A leucine on a helix of the target, a PASTA domain-containing protein from Arthrobacter, sits at the centre of the modelled binding site, with acidic side chains nearby and a strand and loop alongside. The binder is a nanobody. All structures and binding outcomes here are computational estimates, and none has been measured.

Target sequence: MAAAAPTAAAIIPATAVIPANVVGMNAEALDDELSLLGFKKVIYNSDTGKTVLLLSNWTVTGIDNAGAEQAVDKAVVVHVTK

Starting nanobody: EVQLVESGGGLVQPGGSLRLSCTTSTSLSSINYLGWYRQAPGKQRELVASIGRIISPQYADSMKGRFTISRDNARNTVFLEMNNLTTEDTAVYYCNARYLDGNKRVEEYWGQGTQVTVSS

A model of the two together, with the target as the first chain:
């Protein structure tokens, strides 16, 4: 007798909503919020091309796809300035 | 450890409304993220609405305009107001709480769920 096939629900990535209205936030604070929303990877791009190392030194200038529902495994792109 | 208790589910006719409540065992001010999720039979658990300490309320696209999340910190309770319900809203609704520990690790807790059934 064939057993019922298991549901593969655990394989499909969960989604979360990329927050809007984040311009002006400290980048470390936004990083904490993105983690709490479930996002697993965040890319920080600086307006000068400098390497972003200590997030608390940076201010958010934008976030790609603000307000969009996005898989948590997909990277979130955040733009920052000093 | 955070314990979450949902209430307010039940049977309702299409076009009806329900308010779900989730009471937490710890102060809402210490919880960084509160969310409502739902799971219909044969489907994955999906986001309905969430509210943070800093970030404004977020809603899954299909819920916008019909559902409202809110919280009452004094009563350690988060609410989900559901209006204009359809049979497609039938699911178990779960309360979820998250916070960052001292090592920036996300700790996550779930309630046991409350059934919402929309049927004529």
């Amino acid at each position: 007798m064939a057993a019922a096939a298991p549901t593969a629900a655990a394989i499909i990535p969960a989604t979360a909503v990329i927050p809007a209205n984040v311009v002006g936030m400290n980048a470390e604070a936004l990083d904490d919020e993105l983690s709490l929303l479930g996002f697993k990877k965040v890319i920080y791009n600086s307006d000068t091309g400098k390497t972003v190392l200590l997030l608390s030194n940076w201010t958010v200038t934008g976030i790609d796809n603000a307000g969009a529902e996005q898989a948590v495994d997909k990277a979130v792109v955040v733009h920052v300035t000093k | 450890e955070v314990q979450l208790v949902e209430s307010g589910g039940g049977l309702v006719q299409p076009g009806g409304s329900l308010r779900l409540s989730c009471t937490t065992s710890t102060s809402l001010s210490s919880i960084n993220y509160l969310g409502w999720y739902r799971q219909a039979p044969g489907k994955q658990r999906e986001l309905v609405a969430s509210i943070g300490r800093i970030i404004s309320p977020q809603y899954a696209d299909s819920m916008k305009g019909r559902f409202t999340i809110s919280r009452d910190n004094a009563r350690n309770t988060v609410f989900l107001e559901m209006n204009n319900l359809t049979t497609e809203d039938t699911a178990v609704y779960y309360c979820n709480a998250r916070y960052l520990d001292g090592n920036k690790r996300v700790e996550e807790y779930w309630g046991q769920g409350t059934q919402v059934t929309v049927s004529s």

Numbering is sequential along each chain, with no antibody scheme, and residues belong to the nanobody unless marked as the target's. Initially, N32 and Y33 in CDR1 and R98, L100 and V106 in CDR3 surround that leucine, target L36. Each round modifies the baseline, the best design so far.

## Round 1

Y33G removes a ring resting on target L36 and L37, Q58W enlarges a CDR2 residue against target V17 and P19, and R98Q replaces an arginine that hydrogen-bonds to the target backbone at L36 and L37. Predicted binding is far weaker. No reliable pose emerges, perhaps because the helix loses both aromatic packing and hydrogen bonds.

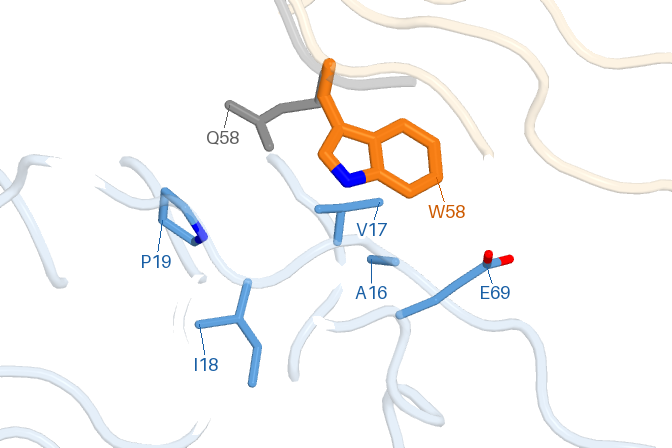
Q58W beside target V17 and P19, with the old side chain gray, the new one orange and target residues blue. Only one of the repeated predictions is pictured each time, with dashes for its possible hydrogen bonds; a bond that most other predictions lack is treated as absent in the text.

## Round 2

N32M, R98W and Y99W alter residues touching target L36, Y99 only lightly, while Q58V shortens the side chain against target V17. The variant is predicted to bind far more weakly and cannot be placed confidently. Tryptophan probably cannot reproduce arginine's backbone hydrogen bonds.

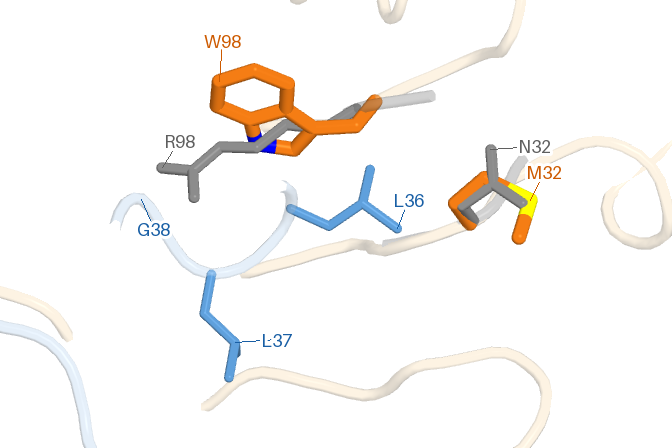
R98W and N32M near target L36, L37 and G38.

## Round 3

N32D and Y99I change neighbours of target L36, R53N replaces a CDR2 residue without steady contact, and I55V trims one lying on target P19, M25 and E33. Predicted binding is about the same, so the baseline stays. V55 loses target M25, N53 grazes target E33, and K104 gains a salt bridge to target D31. Small losses and gains may cancel.

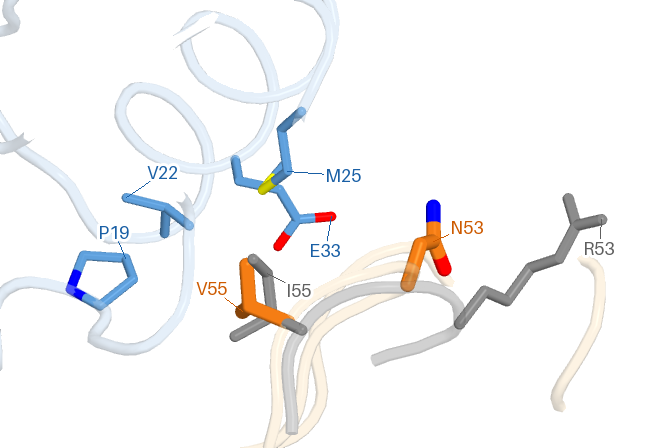
I55V and R53N with target P19, M25 and E33.

## Round 4

N32V and R98Q alter contacts with target L36, and I55S puts a small polar group where isoleucine meets target P19 and M25. Predicted binding becomes much weaker, with no dependable pose. Serine offers less nonpolar surface and glutamine less reach, and either could matter.

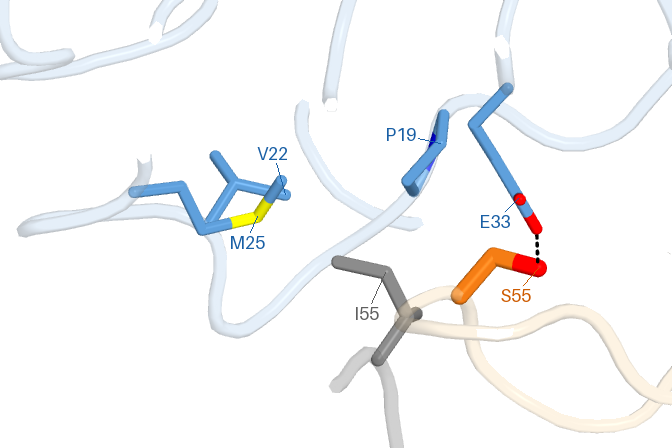
I55S with target P19, M25 and E33.

## Round 5

G52L in CDR2 and R105K in CDR3 change positions without steady contact, while V106I enlarges a residue on target S35 and L36. Predicted binding is stronger, and all three substitutions enter the baseline.

L52 now lies against target E33, L36 and L37, and I54 and I55 gain backbone hydrogen bonds to target E33, although L100 leaves target L36. I106 keeps valine's partners and K105 stays free. Leucine filling space beside the helix is the likeliest explanation, though it is not tested alone.

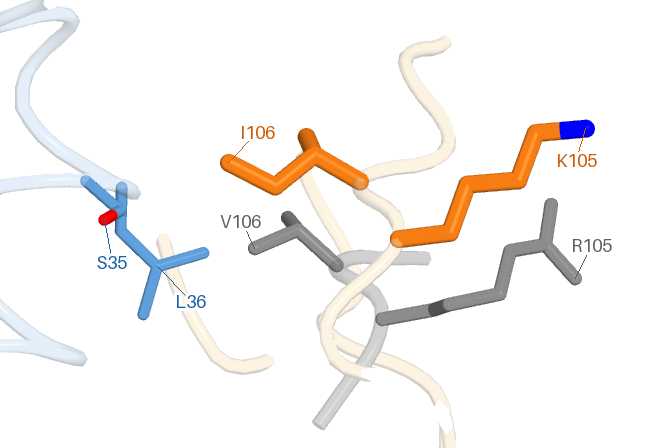
V106I and R105K with target S35 and L36.

## Round 6

L52F enlarges the leucine on target E33, L36 and L37, Q58Y puts a ring by target V17 and P19, and E108M changes a noncontacting CDR3 residue. The result is far weaker predicted binding. The pose shifts: F52 keeps only target L37, Y58 keeps target V17, M108 reaches target I12, and the backbone bonds to target E33 disappear. The rings may be too bulky for the earlier fit.

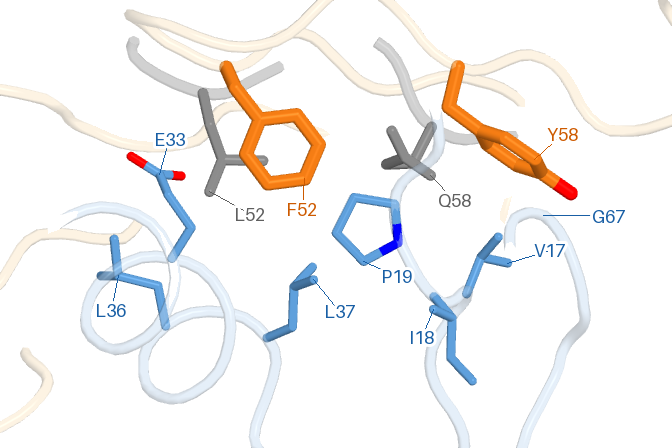
L52F and Q58Y with target V17, P19, E33 and L37.

## Round 7

Y33V and L52R replace side chains covering target L36 and L37, and Q58Y again changes the contact with target V17. Predicted binding is much weaker, and no pose is trustworthy. A charge at 52 and a smaller residue at 33 plausibly suit these leucines poorly.

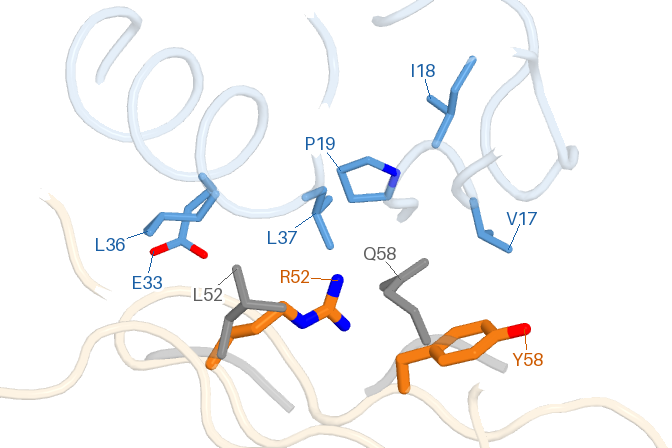
L52R and Q58Y near target V17, P19, L36 and L37.

## Round 8

I54G removes a side chain lying on target M25 and E33. S56L in CDR2, with D101R and E107D in CDR3, changes positions lacking steady contact. This variant is predicted to bind more strongly and becomes the baseline.

G54 and I55 lose their contacts, but L56 meets target A20 and L52 trades target L36 for P19. R53 now hydrogen-bonds to the backbone of target A20 and forms a salt bridge with target E33. R101 and D107 remain free. Glycine's flexibility may let CDR2 settle differently, although no substitution is isolated.

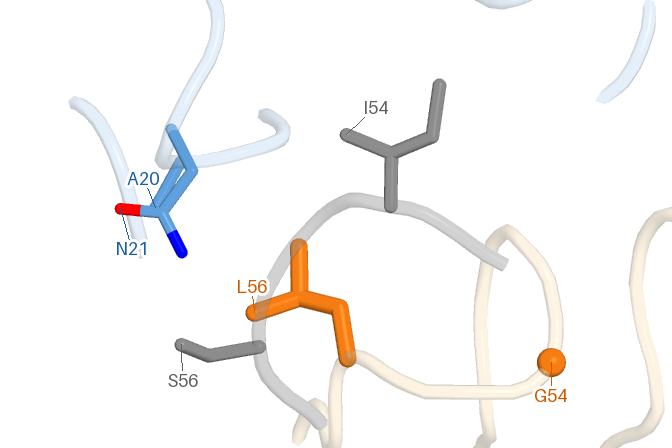
I54G and S56L with target A20 and N21.

## Round 9

G54L and I55L place leucines at CDR2 positions now out of contact, while N32T and Y99F alter neighbours of target L36. Predicted binding is far weaker. Both leucines reach target M25 and E33, but R53 loses its bond to target A20 and its packing on E33, and L52 leaves target P19. The added nonpolar contact seems to displace a more useful arrangement.

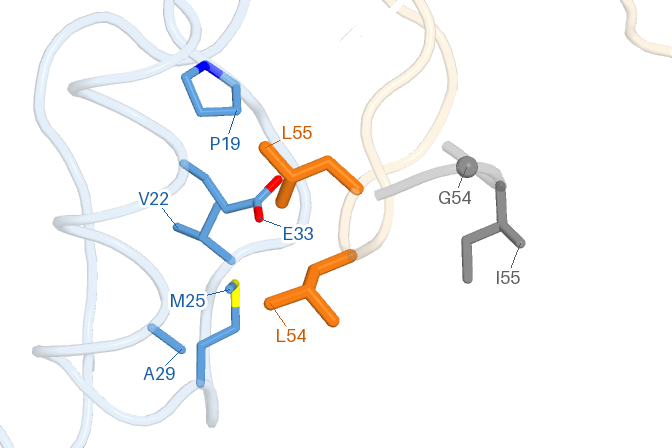
I55L and G54L with target P19, M25 and E33.

## Round 10

R53L and Q58V replace residues hydrogen-bonded to the target backbone at A20 and V17, respectively. Y59N changes a residue grazing target V17, and L100V shortens one on target D32 and L36. Much weaker predicted binding follows, without a reliable pose. Nonpolar side chains cannot form those hydrogen bonds, which may contribute.

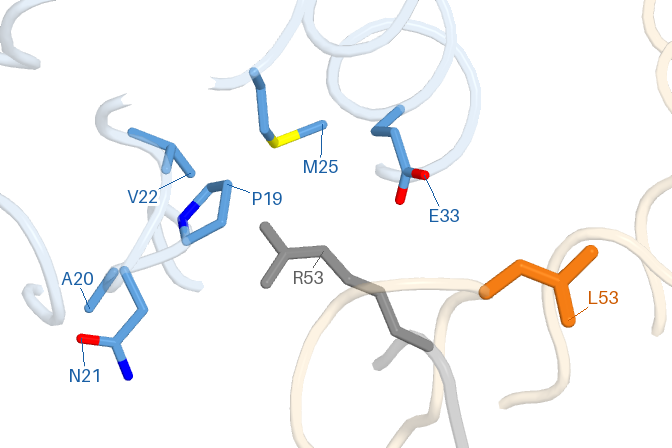
R53L with target A20, M25 and E33.

## Round 11

R53N shortens the arginine linking target A20 and E33, Y99V alters a light contact with target L36, and G102R changes a free CDR3 position. Predicted binding is essentially unchanged, and the baseline is kept. Neither N53 nor R102 makes steady contact, and L52 moves from target P19 back to L36. The contacts of R53 thus appear dispensable, unless the other changes compensate.

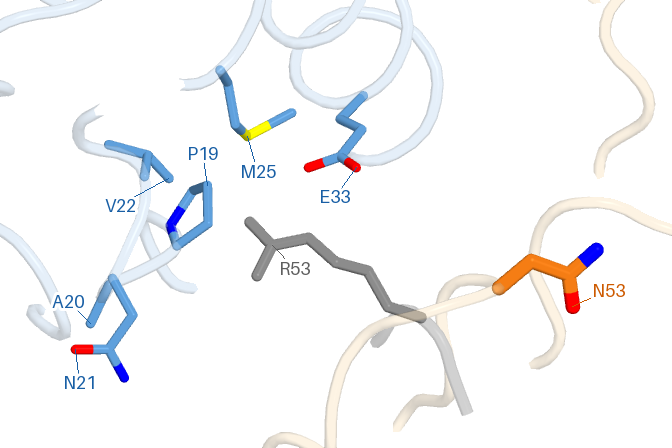
R53N with target P19, A20 and E33.

## Round 12

R53N again removes the link between target A20 and E33, now with P57I and N103T at noncontacting CDR2 and CDR3 positions. This time predicted binding is weaker. N53 grazes target E33 and L36, T103 grazes target E28, and K104 loses its salt bridge to target D32. Given round 11, that loss or the removal of a loop-stiffening proline is a likelier cause than R53N alone.

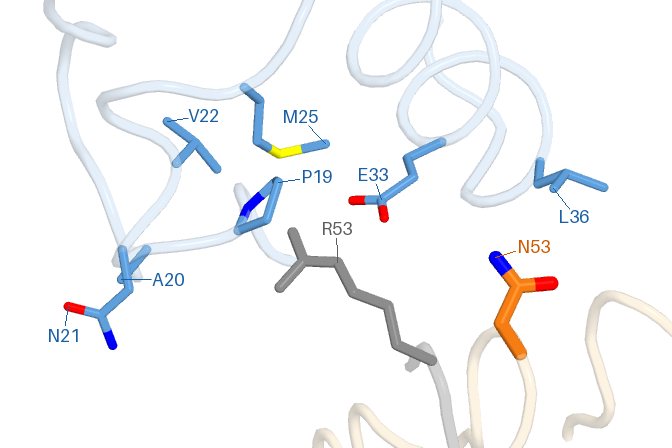
R53N with target A20, E33 and L36.

## Round 13

N32W and R98W put large rings at positions touching target L36, while R53T and Q58V replace the partners of target A20 and V17. Binding is predicted to be far weaker, and the pose is unresolved. Crowding at the helix and lost hydrogen bonds are both plausible causes.

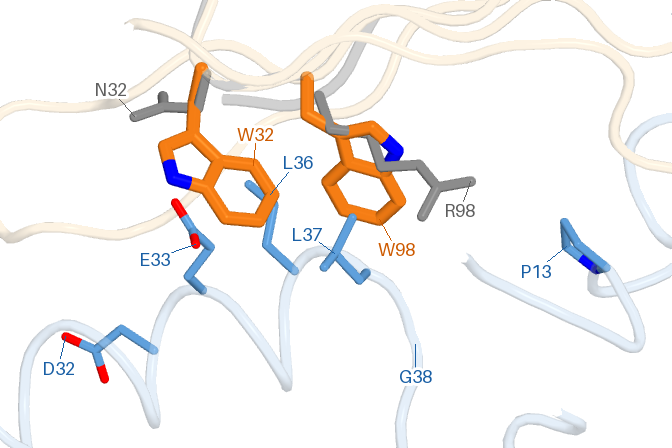
R98W and N32W near target D32, E33, L36 and L37.

## Round 14

L52S shrinks the residue on target P19, E33 and L37, R98I removes a hydrogen-bond donor to target L36, and Y99M alters a light contact there. Predicted binding weakens greatly. No convincing pose forms, possibly because CDR2 packing and CDR3 hydrogen bonding are lost together.

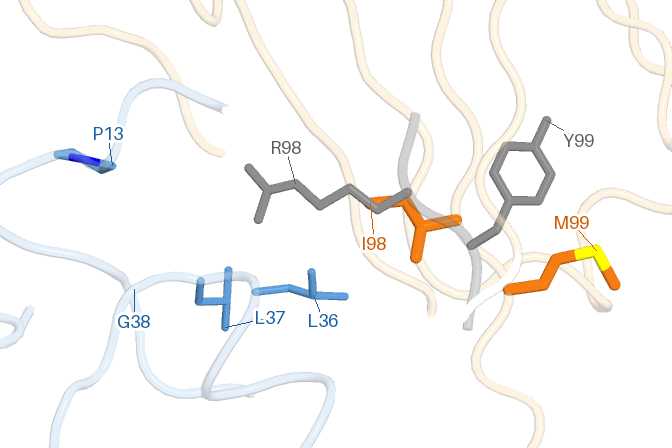
R98I and Y99M with target P13, L36 and L37.

## Round 15

R53I and R98N replace the arginines bonded to target A20 and L36, and L100R adds charge where leucine lies on target D32 and L36. Predicted binding is far weaker, with no secure placement. Asparagine may be too short at 98, and any attraction between R100 and target D32 apparently fails to compensate.

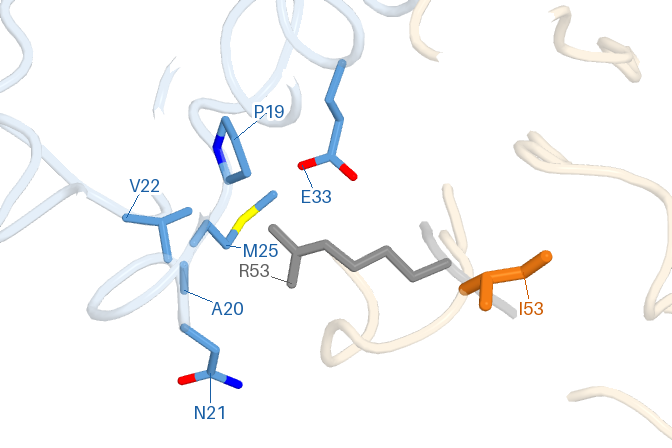
R53I near target A20, M25 and E33.

## Round 16

Y33Q removes the ring on target L36 and L37, L52I reshapes the residue on target P19, E33 and L37, and Y59N alters a slight contact with target V17. The prediction is for much weaker binding, with an uncertain pose. Lost aromatic surface or isoleucine's branching near the backbone could be responsible.

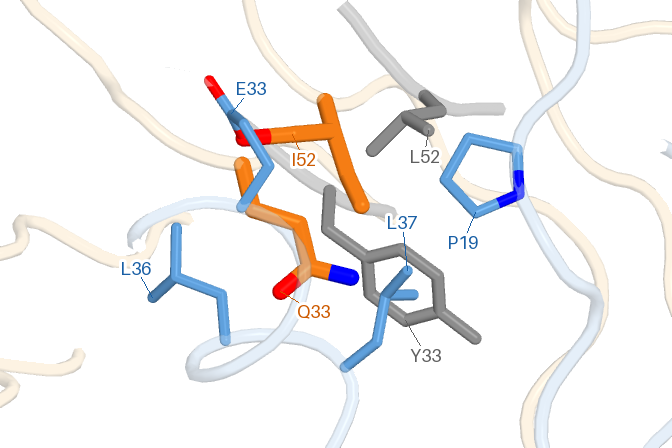
L52I and Y33Q with target P19, E33, L36 and L37.

## Round 17

L56I and Y59V alter residues by target A20 and V17. L100R replaces the leucine on target D32 and L36, and K104N removes the charge paired with target D32. Predicted binding is far weaker, and no pose is reliable. Arginine at 100 may replace neither leucine's packing nor lysine's salt bridge.

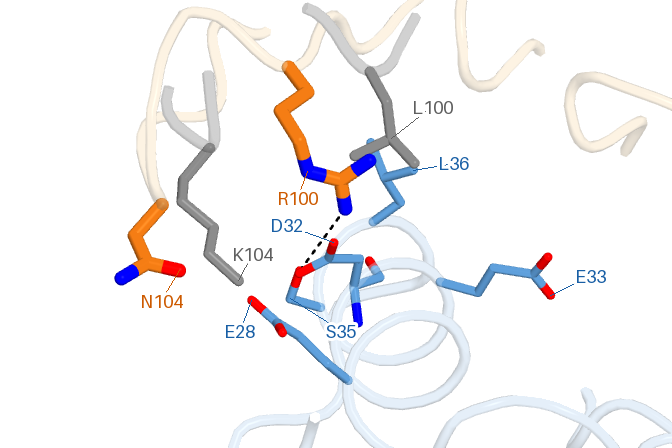
L100R and K104N with target E28, D32 and L36.

## Round 18

R53G removes the side chain spanning target A20 and E33, Y99T changes a light contact with target L36, and L34M in CDR1 and P57I alter noncontacting positions. Predicted binding is weaker. G53, M34 and I57 make no steady contact, and L52 trades target P19 for L36. P57I also appears in round 12, suggesting an effect on loop shape, but the contacts do not settle the cause.

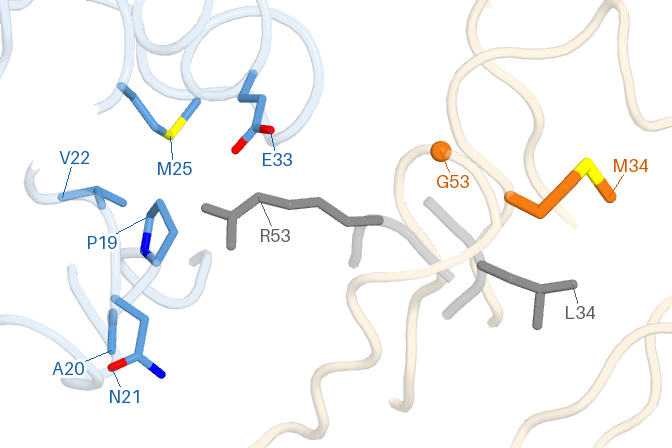
R53G and L34M with target P19, A20 and E33.

## The final design

The best design is the round 8 baseline, carrying G52L, I54G, S56L, D101R, R105K, V106I and E107D. Its predicted binding is far stronger than the starting nanobody's, and its interface is modelled with moderate confidence.

Final nanobody: EVQLVESGGGLVQPGGSLRLSCTTSTSLSSINYLGWYRQAPGKQRELVASILRGILPQYADSMKGRFTISRDNARNTVFLEMNNLTTEDTAVYYCNARYLRGNKKIDEYWGQGTQVTVSS

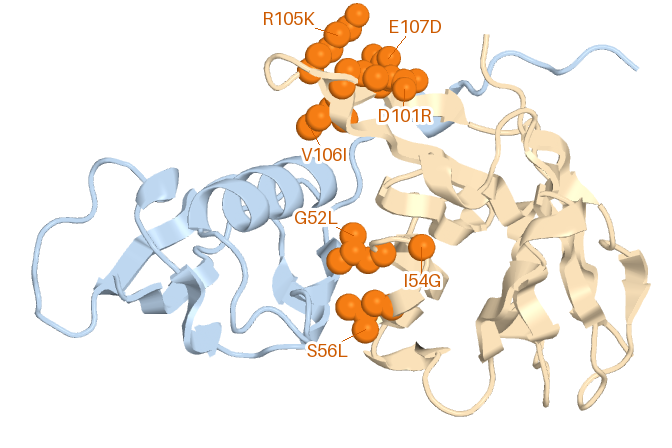
The final complex, with the target pale blue, the binder pale orange and side chains that differ from the start as orange spheres.

## What the target favors

The predictions favor nonpolar cover over the target helix around L36 and L37: an aromatic ring at binder position 33, leucines at 52 and 100, and isoleucine or valine at 106. Around this patch they favor polar side chains, with R98 and Q58 bonding to the target backbone and K104 pairing with target D32. In CDR2, glycine at 54 with leucine at 56 accompanies contact with target A20. R53 bonds there too, although asparagine is tolerated in some combinations, as are isoleucine and valine at 99.

The changes to avoid are replacing Y33, Q58, R98 or L100, exchanging L52 for an aromatic, polar or differently branched residue, restoring bulk at 54, and possibly removing P57. Each accompanies weaker predicted binding, but always alongside other substitutions, so individual roles remain inferences.